# Side-chain edits in a minibinder against a Rieske domain-containing protein

The target was a Rieske domain-containing protein with the sequence: MAWYKLVKDDVMKDGDLFKGTVNDVEILVIKDKGKYFATSSYCTHEEYDLSEAFLDDGDLICPNHFATFNPADGSVKSPPEGSGDISPLKSYETKVENGEVMVDVE

The starting minibinder had the sequence: SRDEREFERLVRELRDLVEAGRVSKRDARAYMRAIWRLFKRLERAGRSERYRPAYERAGSYLVQVPQ

Backbone model:
Amino acid sequence: MAWYKLVKDDVMKDGDLFKGTVNDVEILVIKDKGKYFATSSYCTHEEYDLSEAFLDDGDLICPNHFATFNPADGSVKSPPEGSGDISPLKSYETKVENGEVMVDVE
Amino acid sequence: SRDEREFERLVRELRDLVEAGRVSKRDARAYMRAIWRLFKRLERAGRSERYRPAYERAGSYLVQVPQ
């Protein structure tokens, strides 16, 4: 268990994405409906940089070929167009402590 | 169609705003989401393929906006 600070709580609004680096791991922080989620910052289809993604009704949409993920656990909600199976995103636990969004990197 | 005209309008608006440096990343994402929704509707109607190059250009405009 290793908690790292990524971004201040008062900076992000719902729908925002923030890409940070922790322990040489690039992590995407996602705020939606007052909650924070954290995933790998690269789409498992073609390693598209998900800091360039967007949320739609709670789903994380990679615009490259429309792979769609649940930000809470990284699960695949819709596979990319014209492709076979893809892996879930690695997800990380988050918490807010002393006004900081923290991530648990294993 | 109405969806086709709106798709083209949003892509053009995003381009113009990005080129002018007049859009935040948050607002650019909102444009991209709307463009994606329209593209998906066109896809369900079997009418999206002629618009795929414009869709891909919209993604490239989003990338240009600083975080």
């Amino acid at each position: 268990m290793a908690w790292y600070k990524l971004v201040k709580d008062d900076v992000m609004k719902d729908g925002d994405l923030f890409k940070g680096t922790v322990n040489d791991v690039e992590i995407l922080v996602i705020k939606d409906k007052g909650k924070y989620f954290a995933t790998s910052s690269y789409c498992t289809h073609e390693e598209y940089d998900l800091s360039e993604a967007f949320l739609d009704d709670g789903d994380l949409i990679c615009p490259n070929h429309f792979a769609t993920f649940n930000p809470a656990d990284g699960s695949v909600k819709s596979p990319p167009e014209g492709s076979g199976d893809i892996s879930p995103l690695k997800s990380y636990e988050t918490k807010v402590e002393n006004g900081e969004v923290m991530v648990d990197v294993e | 169609s109405r969806d086709e005209r709106e798709f083209e309008r949003l892509v053009r608006e995003l381009r113009d705003l990005v080129e002018a440096g007049r859009v935040s990343k948050r607002d650019a994402r909102a444009y991209m989401r709307a463009i994606w929704r329209l593209f998906k509707r066109l896809e369900r109607a079997g009418r999206s393929e002629r618009y795929r190059p414009a869709y891909e250009r919209a993604g490239s405009y989003l990338v240009q906006v600083p975080q």

All structures, and all judgements of whether an edit strengthened, weakened or preserved binding, were computed rather than measured.

## Helix 1 and the central helix

The first step was E19R, and according to the prediction this variant bound the target about as well as the starting design. Position 19 lay in the binder's helix 1, where neither glutamate nor arginine made a lasting contact with the target, which probably explains why a charge reversal mattered so little. The starting design remained the current lead.

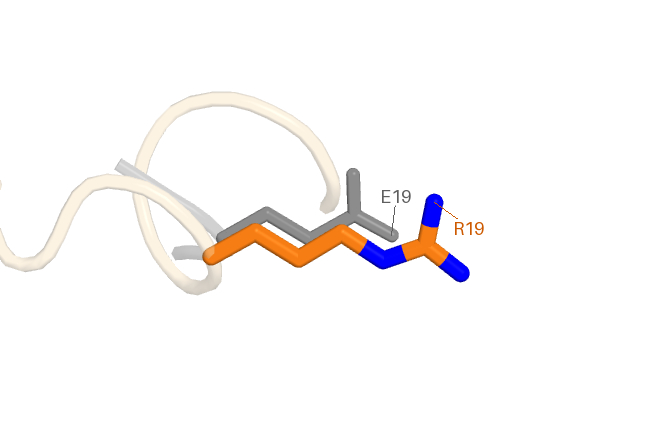
The binder's E19R edit, with the old side chain in gray and the new one in orange; target residues, blue in close-ups, are too distant to appear here. The close-ups each come from a single predicted structure, whose polar contacts are dashed; the text counts only contacts that most of the models share.

After R29L/R33N/E43A, all in helix 2, predicted binding deteriorated sharply. In the current lead, R29 had rested against target L17 and F54 and donated hydrogen bonds to the backbone of target S51 and A53. Binder R33 had lain against target F54 and D56, forming a salt bridge with the latter, while binder E43 had sat near the like-charged target E81. The variant could not be placed reliably on the target, and the loss could not be assigned to any one edit.

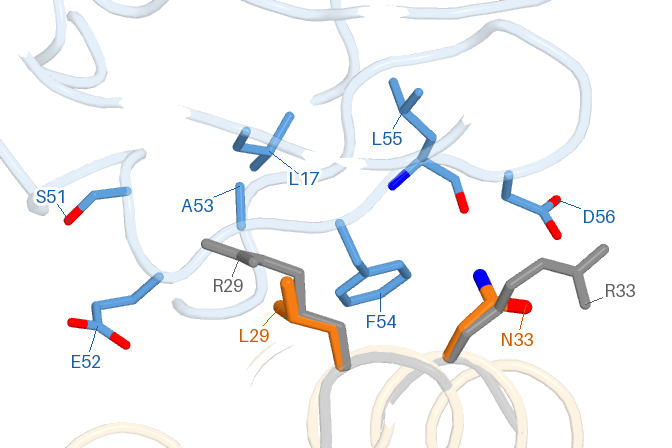
Binder edits R29L and R33N, overlaid on the earlier pose, with target L17, S51, A53, F54 and D56.

The next step made R29M alone, and its predicted effect was much weaker binding. No dependable binding mode emerged. Methionine is long and flexible enough to mimic the nonpolar stem of arginine, but its side chain cannot donate hydrogen bonds. The result suggested that nonpolar contact with target L17 and F54 was insufficient without the guanidinium group's hold on the target backbone.

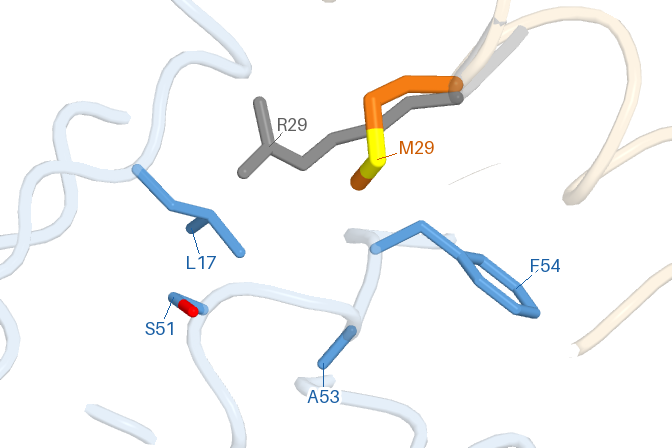
Binder edit R29M, overlaid on the earlier pose, with target L17, S51, A53 and F54.

With W36V, further along helix 2, the binder was predicted to grip the target better. Tryptophan had spread across target F54, D56, I61 and F66, whereas valine touched only the hydrophobic F54 and I61. Elsewhere, binder M32 gained contact with target F66, binder R33 with target L55, and binder R52 with target E81, already its salt-bridge partner. Binder R26 no longer met the like-charged target K13, and binder R29 lost touch with target L17. The smaller side chain may have let the helix settle differently, with the benefit arising at other positions. This variant became the current lead.

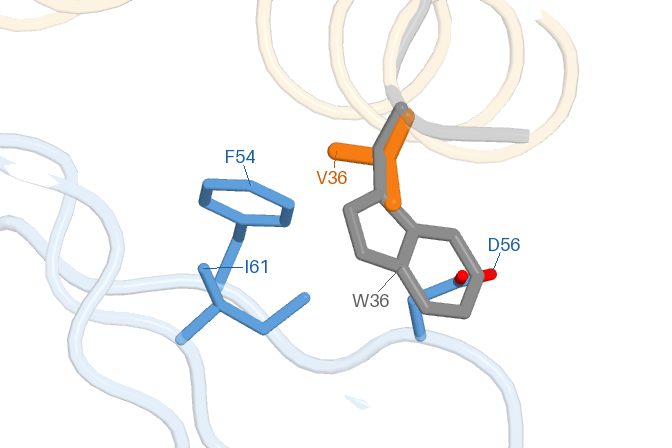
Binder edit W36V, with the earlier binder overlaid on the new pose, beside target F54, D56 and I61.

## Around target Y48 to F54

According to the prediction, the R29K variant bound the target worse than the current lead. Lysine kept the positive charge and the hydrogen bond to the backbone of target A53, but lost the bond to target S51 and the contact with target F54. Charge alone therefore seemed inadequate. The broad, flat guanidinium of arginine can bridge backbone carbonyls and lie against an aromatic ring, a combination that the compact amino group of lysine reproduces poorly.

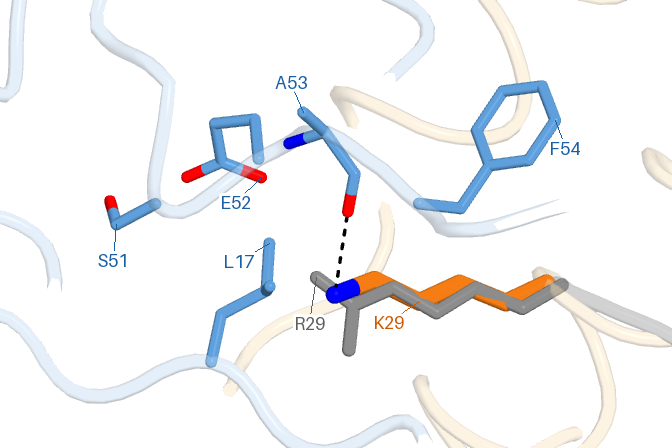
Binder edit R29K with target L17, S51, E52, A53 and F54.

After V63A, near the end of helix 3, computed binding fell steeply. In the current lead, this valine had nestled against target Y48 and P63; with alanine, the binder's position on the target became uncertain. The branched side chain probably secured this end of the helix by filling a space that a lone methyl group could not.

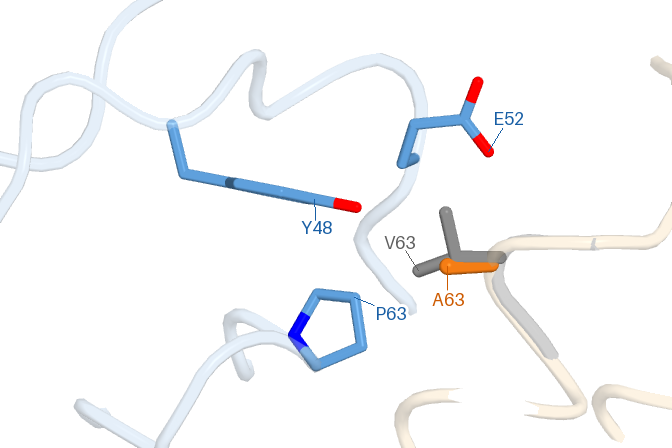
Binder edit V63A, overlaid on the earlier pose, with target Y48, E52 and P63.

The expected effect of the following step, R29K/G46P/Y55R, was far weaker binding, and no trustworthy complex was obtained. Binder G46 lay in a loop with no persistent target contact, whereas binder Y55, in helix 3, had leaned on target F66. R29K had already been unfavorable alone. Proline may also have strained the loop, and arginine may have been a poor partner for the phenyl ring, but these contributions were not separated.

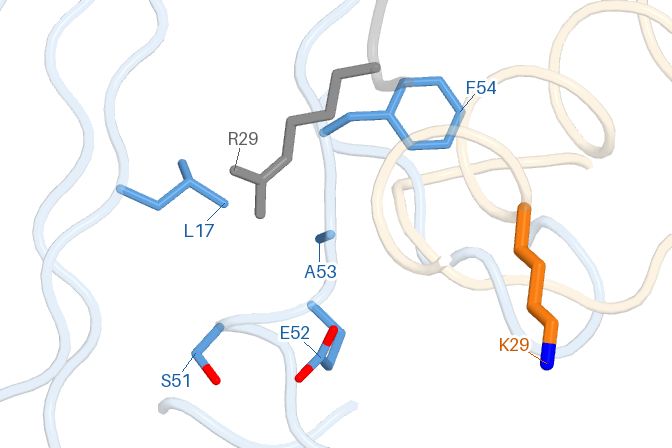
Binder edit R29K from R29K/G46P/Y55R, overlaid on the earlier pose, with target L17, S51, A53 and F54.

With R29Q, the modelled grip on the target was much worse. Glutamine still touched target F54, but the hydrogen bonds to the backbone of target S51 and A53 disappeared, and binder R33 shifted from target L55 to target F54. Although an amide can donate hydrogen bonds, glutamine is shorter than arginine and uncharged, and it presumably could not reach the same carbonyls.

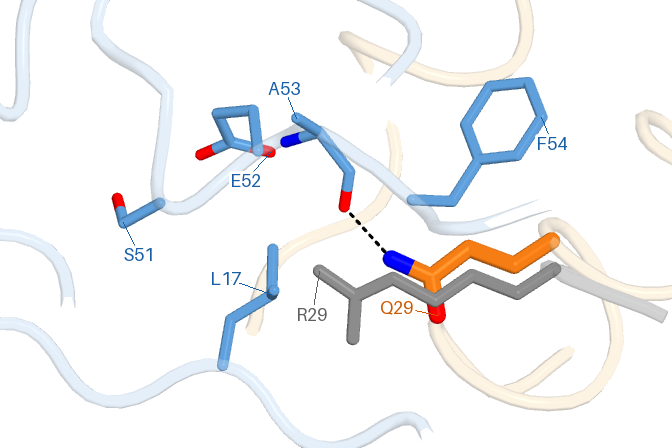
Binder edit R29Q with target L17, S51, E52, A53 and F54.

## Target F66 and the surrounding contacts

The R29K/Y51K/Y55L variant was predicted to bind far worse than the current lead, and it had no well-defined placement. Besides replacing the arginine that held the target backbone, this step altered helix 3 at Y51, which had no stable target contact, and at Y55, which had met target F66. The drop exceeded that for R29K alone, but did not reveal what either helix 3 edit did individually.

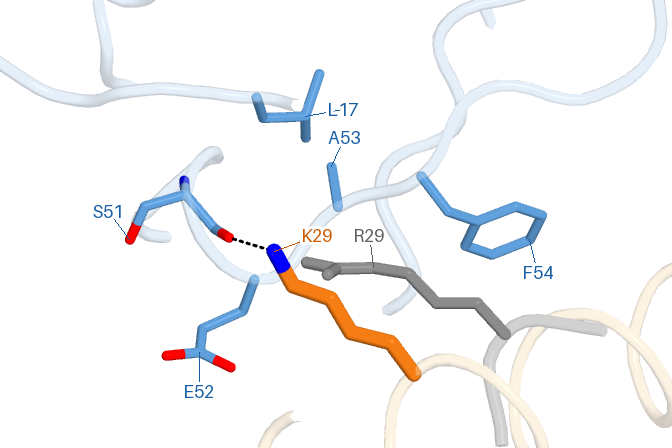
Binder edit R29K from R29K/Y51K/Y55L, with target L17, S51, A53 and F54.

After Y55L alone, predicted binding improved. Leucine preserved the contact with target F66, and binder V36 now reached that ring too. Binder R37 came to lie against target D56 and binder V63 against target E52, although a hydrogen bond between binder E56 and target H65 was lost. A compact aliphatic side chain may have fitted the phenyl ring better than tyrosine, allowing neighboring residues to close in. The preceding combination had thus contained an edit that was favorable by itself. The current lead now carried W36V/Y55L.

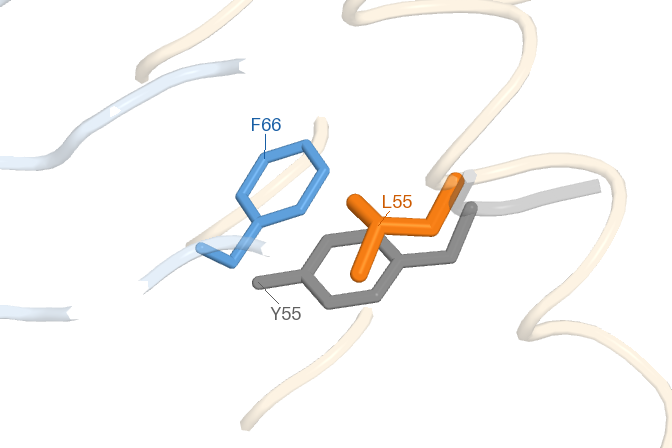
Binder edit Y55L beside target F66.

The expected effect of V36W/K40R/Y51H was stronger binding. The restored tryptophan covered target F54, D56, I61 and F66, where valine had by then touched only F54 and F66. Binder K40 had formed a salt bridge with target D56, but its arginine replacement found no regular partner, and binder position 51 had none before or after. Binder R33 also gained contact with target F54, and binder R26 again lay near the like charge of target K13.

Wider coverage by tryptophan was a plausible contributor, yet removing the same residue had helped earlier. Either its value depended on its surroundings, which now included leucine at binder position 55, or the other edits helped in ways the contacts did not show. This variant became the current lead, differing from the start by K40R/Y51H/Y55L.

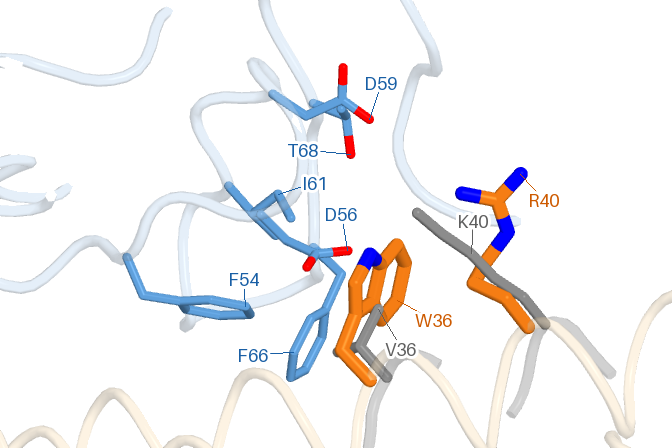
Binder edits V36W and K40R with target F54, D56, D59, I61, F66 and T68.

With R26E/L55A/Q67I, the binder was predicted to hold the target far less well, and no credible arrangement was found. Binder R26, in helix 2, had touched target K13 and formed a salt bridge with target D16, so glutamate might have relieved one repulsion while creating another. Alanine shortened the side chain facing target F66. The binder's terminal Q67 had hydrogen-bonded to target E52 and the backbone of target S51, which an isoleucine side chain cannot do. Any of these changes could have contributed.

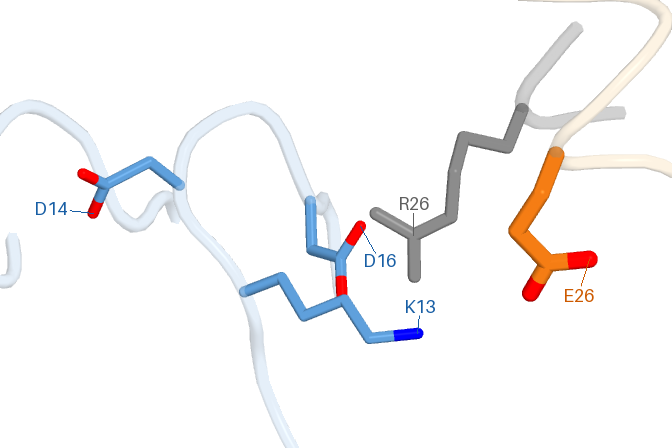
Binder edit R26E with target K13, D14 and D16.

According to the prediction, the L55R variant bound much worse than the current lead. Leucine had sat against target F66, whereas the arginine variant could not be positioned with any certainty. A long, charged side chain was probably costly to accommodate at this nonpolar contact, because its head group would have to give up water.

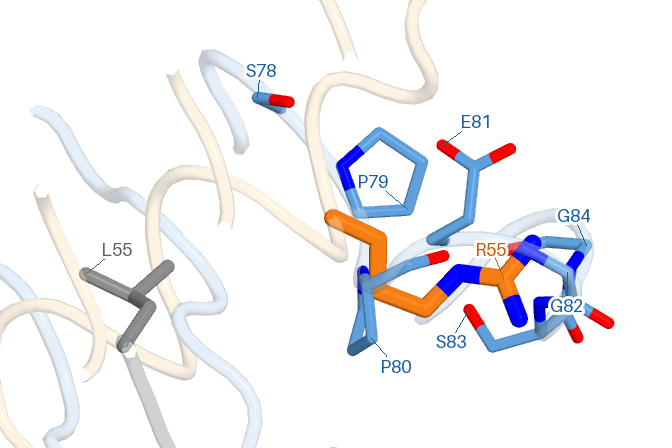
Binder edit L55R, overlaid on the earlier pose, with the target segment from S78 to G84.

After R29S/W36L/R52N, modelled binding deteriorated severely, leaving the geometry of the complex unresolved. Serine was presumably too short to reach the backbone of target S51 and A53, leucine offered less surface than tryptophan to target F54, I61 and F66, and asparagine could not replace the salt bridge from R52, in helix 3, to target E81. Earlier steps made the loss of R29 a likely cause, so this one said little about the other two positions.

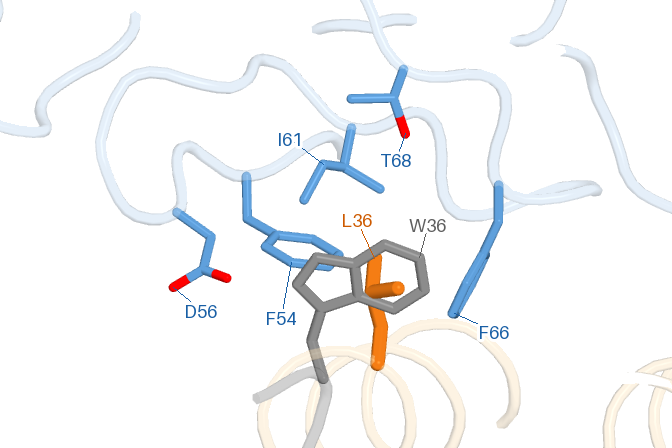
Binder edit W36L with target F54, D56, I61, F66 and T68.

## The middle of helix 3

The predicted effect of L55V was weaker binding. Valine still met target F66, but binder R33 lost its contact with target F54. Hydrophobicity alone thus appeared insufficient at this position. Valine is shorter than leucine and, being branched close to the backbone, less favorable in a helix; either property might have accounted for the difference.

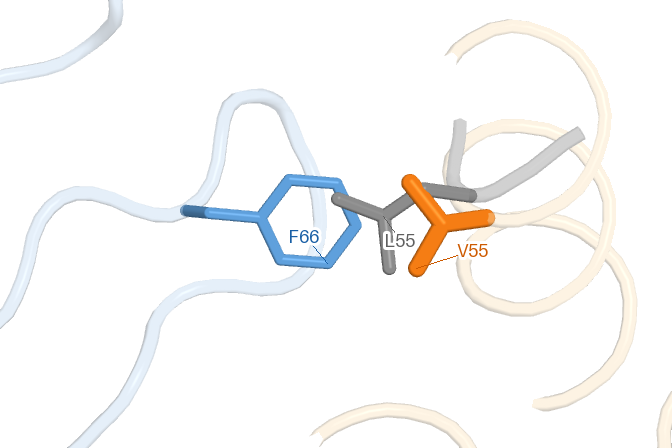
Binder edit L55V beside target F66.

With G59E, the computed grip on the target was far poorer. Glycine had only grazed target P63 and F66, whereas glutamate lay against target F54 with the binder docked in a different way. The absence of a side chain had probably allowed helix 3 to approach the target closely, leaving no room for a large, charged replacement. The current lead was retained.

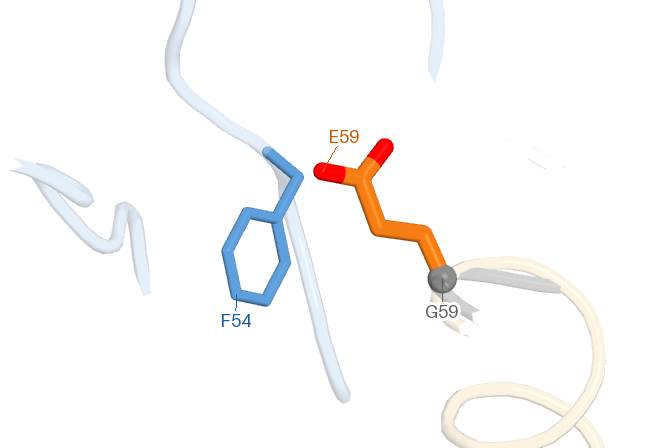
Binder edit G59E, with the earlier binder overlaid on the new pose, beside target F54.

## The interface as a whole

The best design overall carried K40R/Y51H/Y55L and was predicted to bind far better than the starting design, through a confidently modelled interface.

Its sequence was: SRDEREFERLVRELRDLVEAGRVSKRDARAYMRAIWRLFRRLERAGRSERHRPALERAGSYLVQVPQ

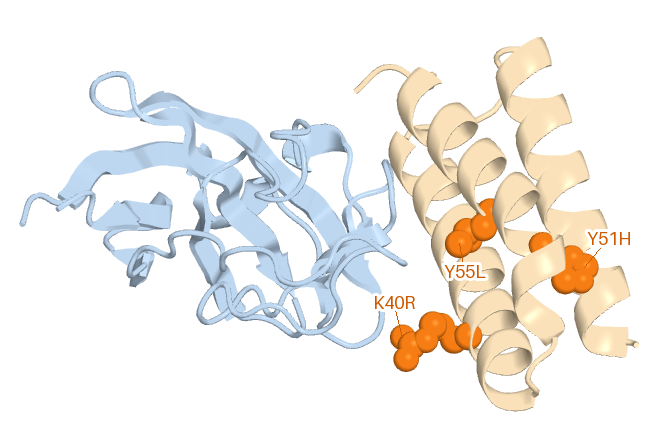
The final complex, with the target in pale blue, the binder in pale orange and the side chains that differ from the start as orange spheres.

The predictions most consistently favored arginine at binder position 29, where it engaged the backbone of target S51 and A53 while lying against target L17 and F54. Lysine, glutamine and methionine each fell short. They also favored nonpolar cover for target F54 and F66, supplied by binder M32, W36, L55 and L62. Leucine was the best residue tried at binder position 55, ahead of tyrosine, valine and arginine, while position 36 accommodated valine or tryptophan depending on the other residues present. At position 63, valine was strongly preferred to alanine against target Y48 and P63.

Around this core, binder K25, R26, R37 and R52 formed salt bridges with target E52, D16, D56 and E81, respectively, suggesting a preference for a positively charged rim, although none of these positions was edited alone. Overall, the predictions favored keeping that rim and the glycine at binder position 59, and avoiding any replacement of R29, a short or charged residue at position 55, truncation of V63, or a large acidic side chain at position 59.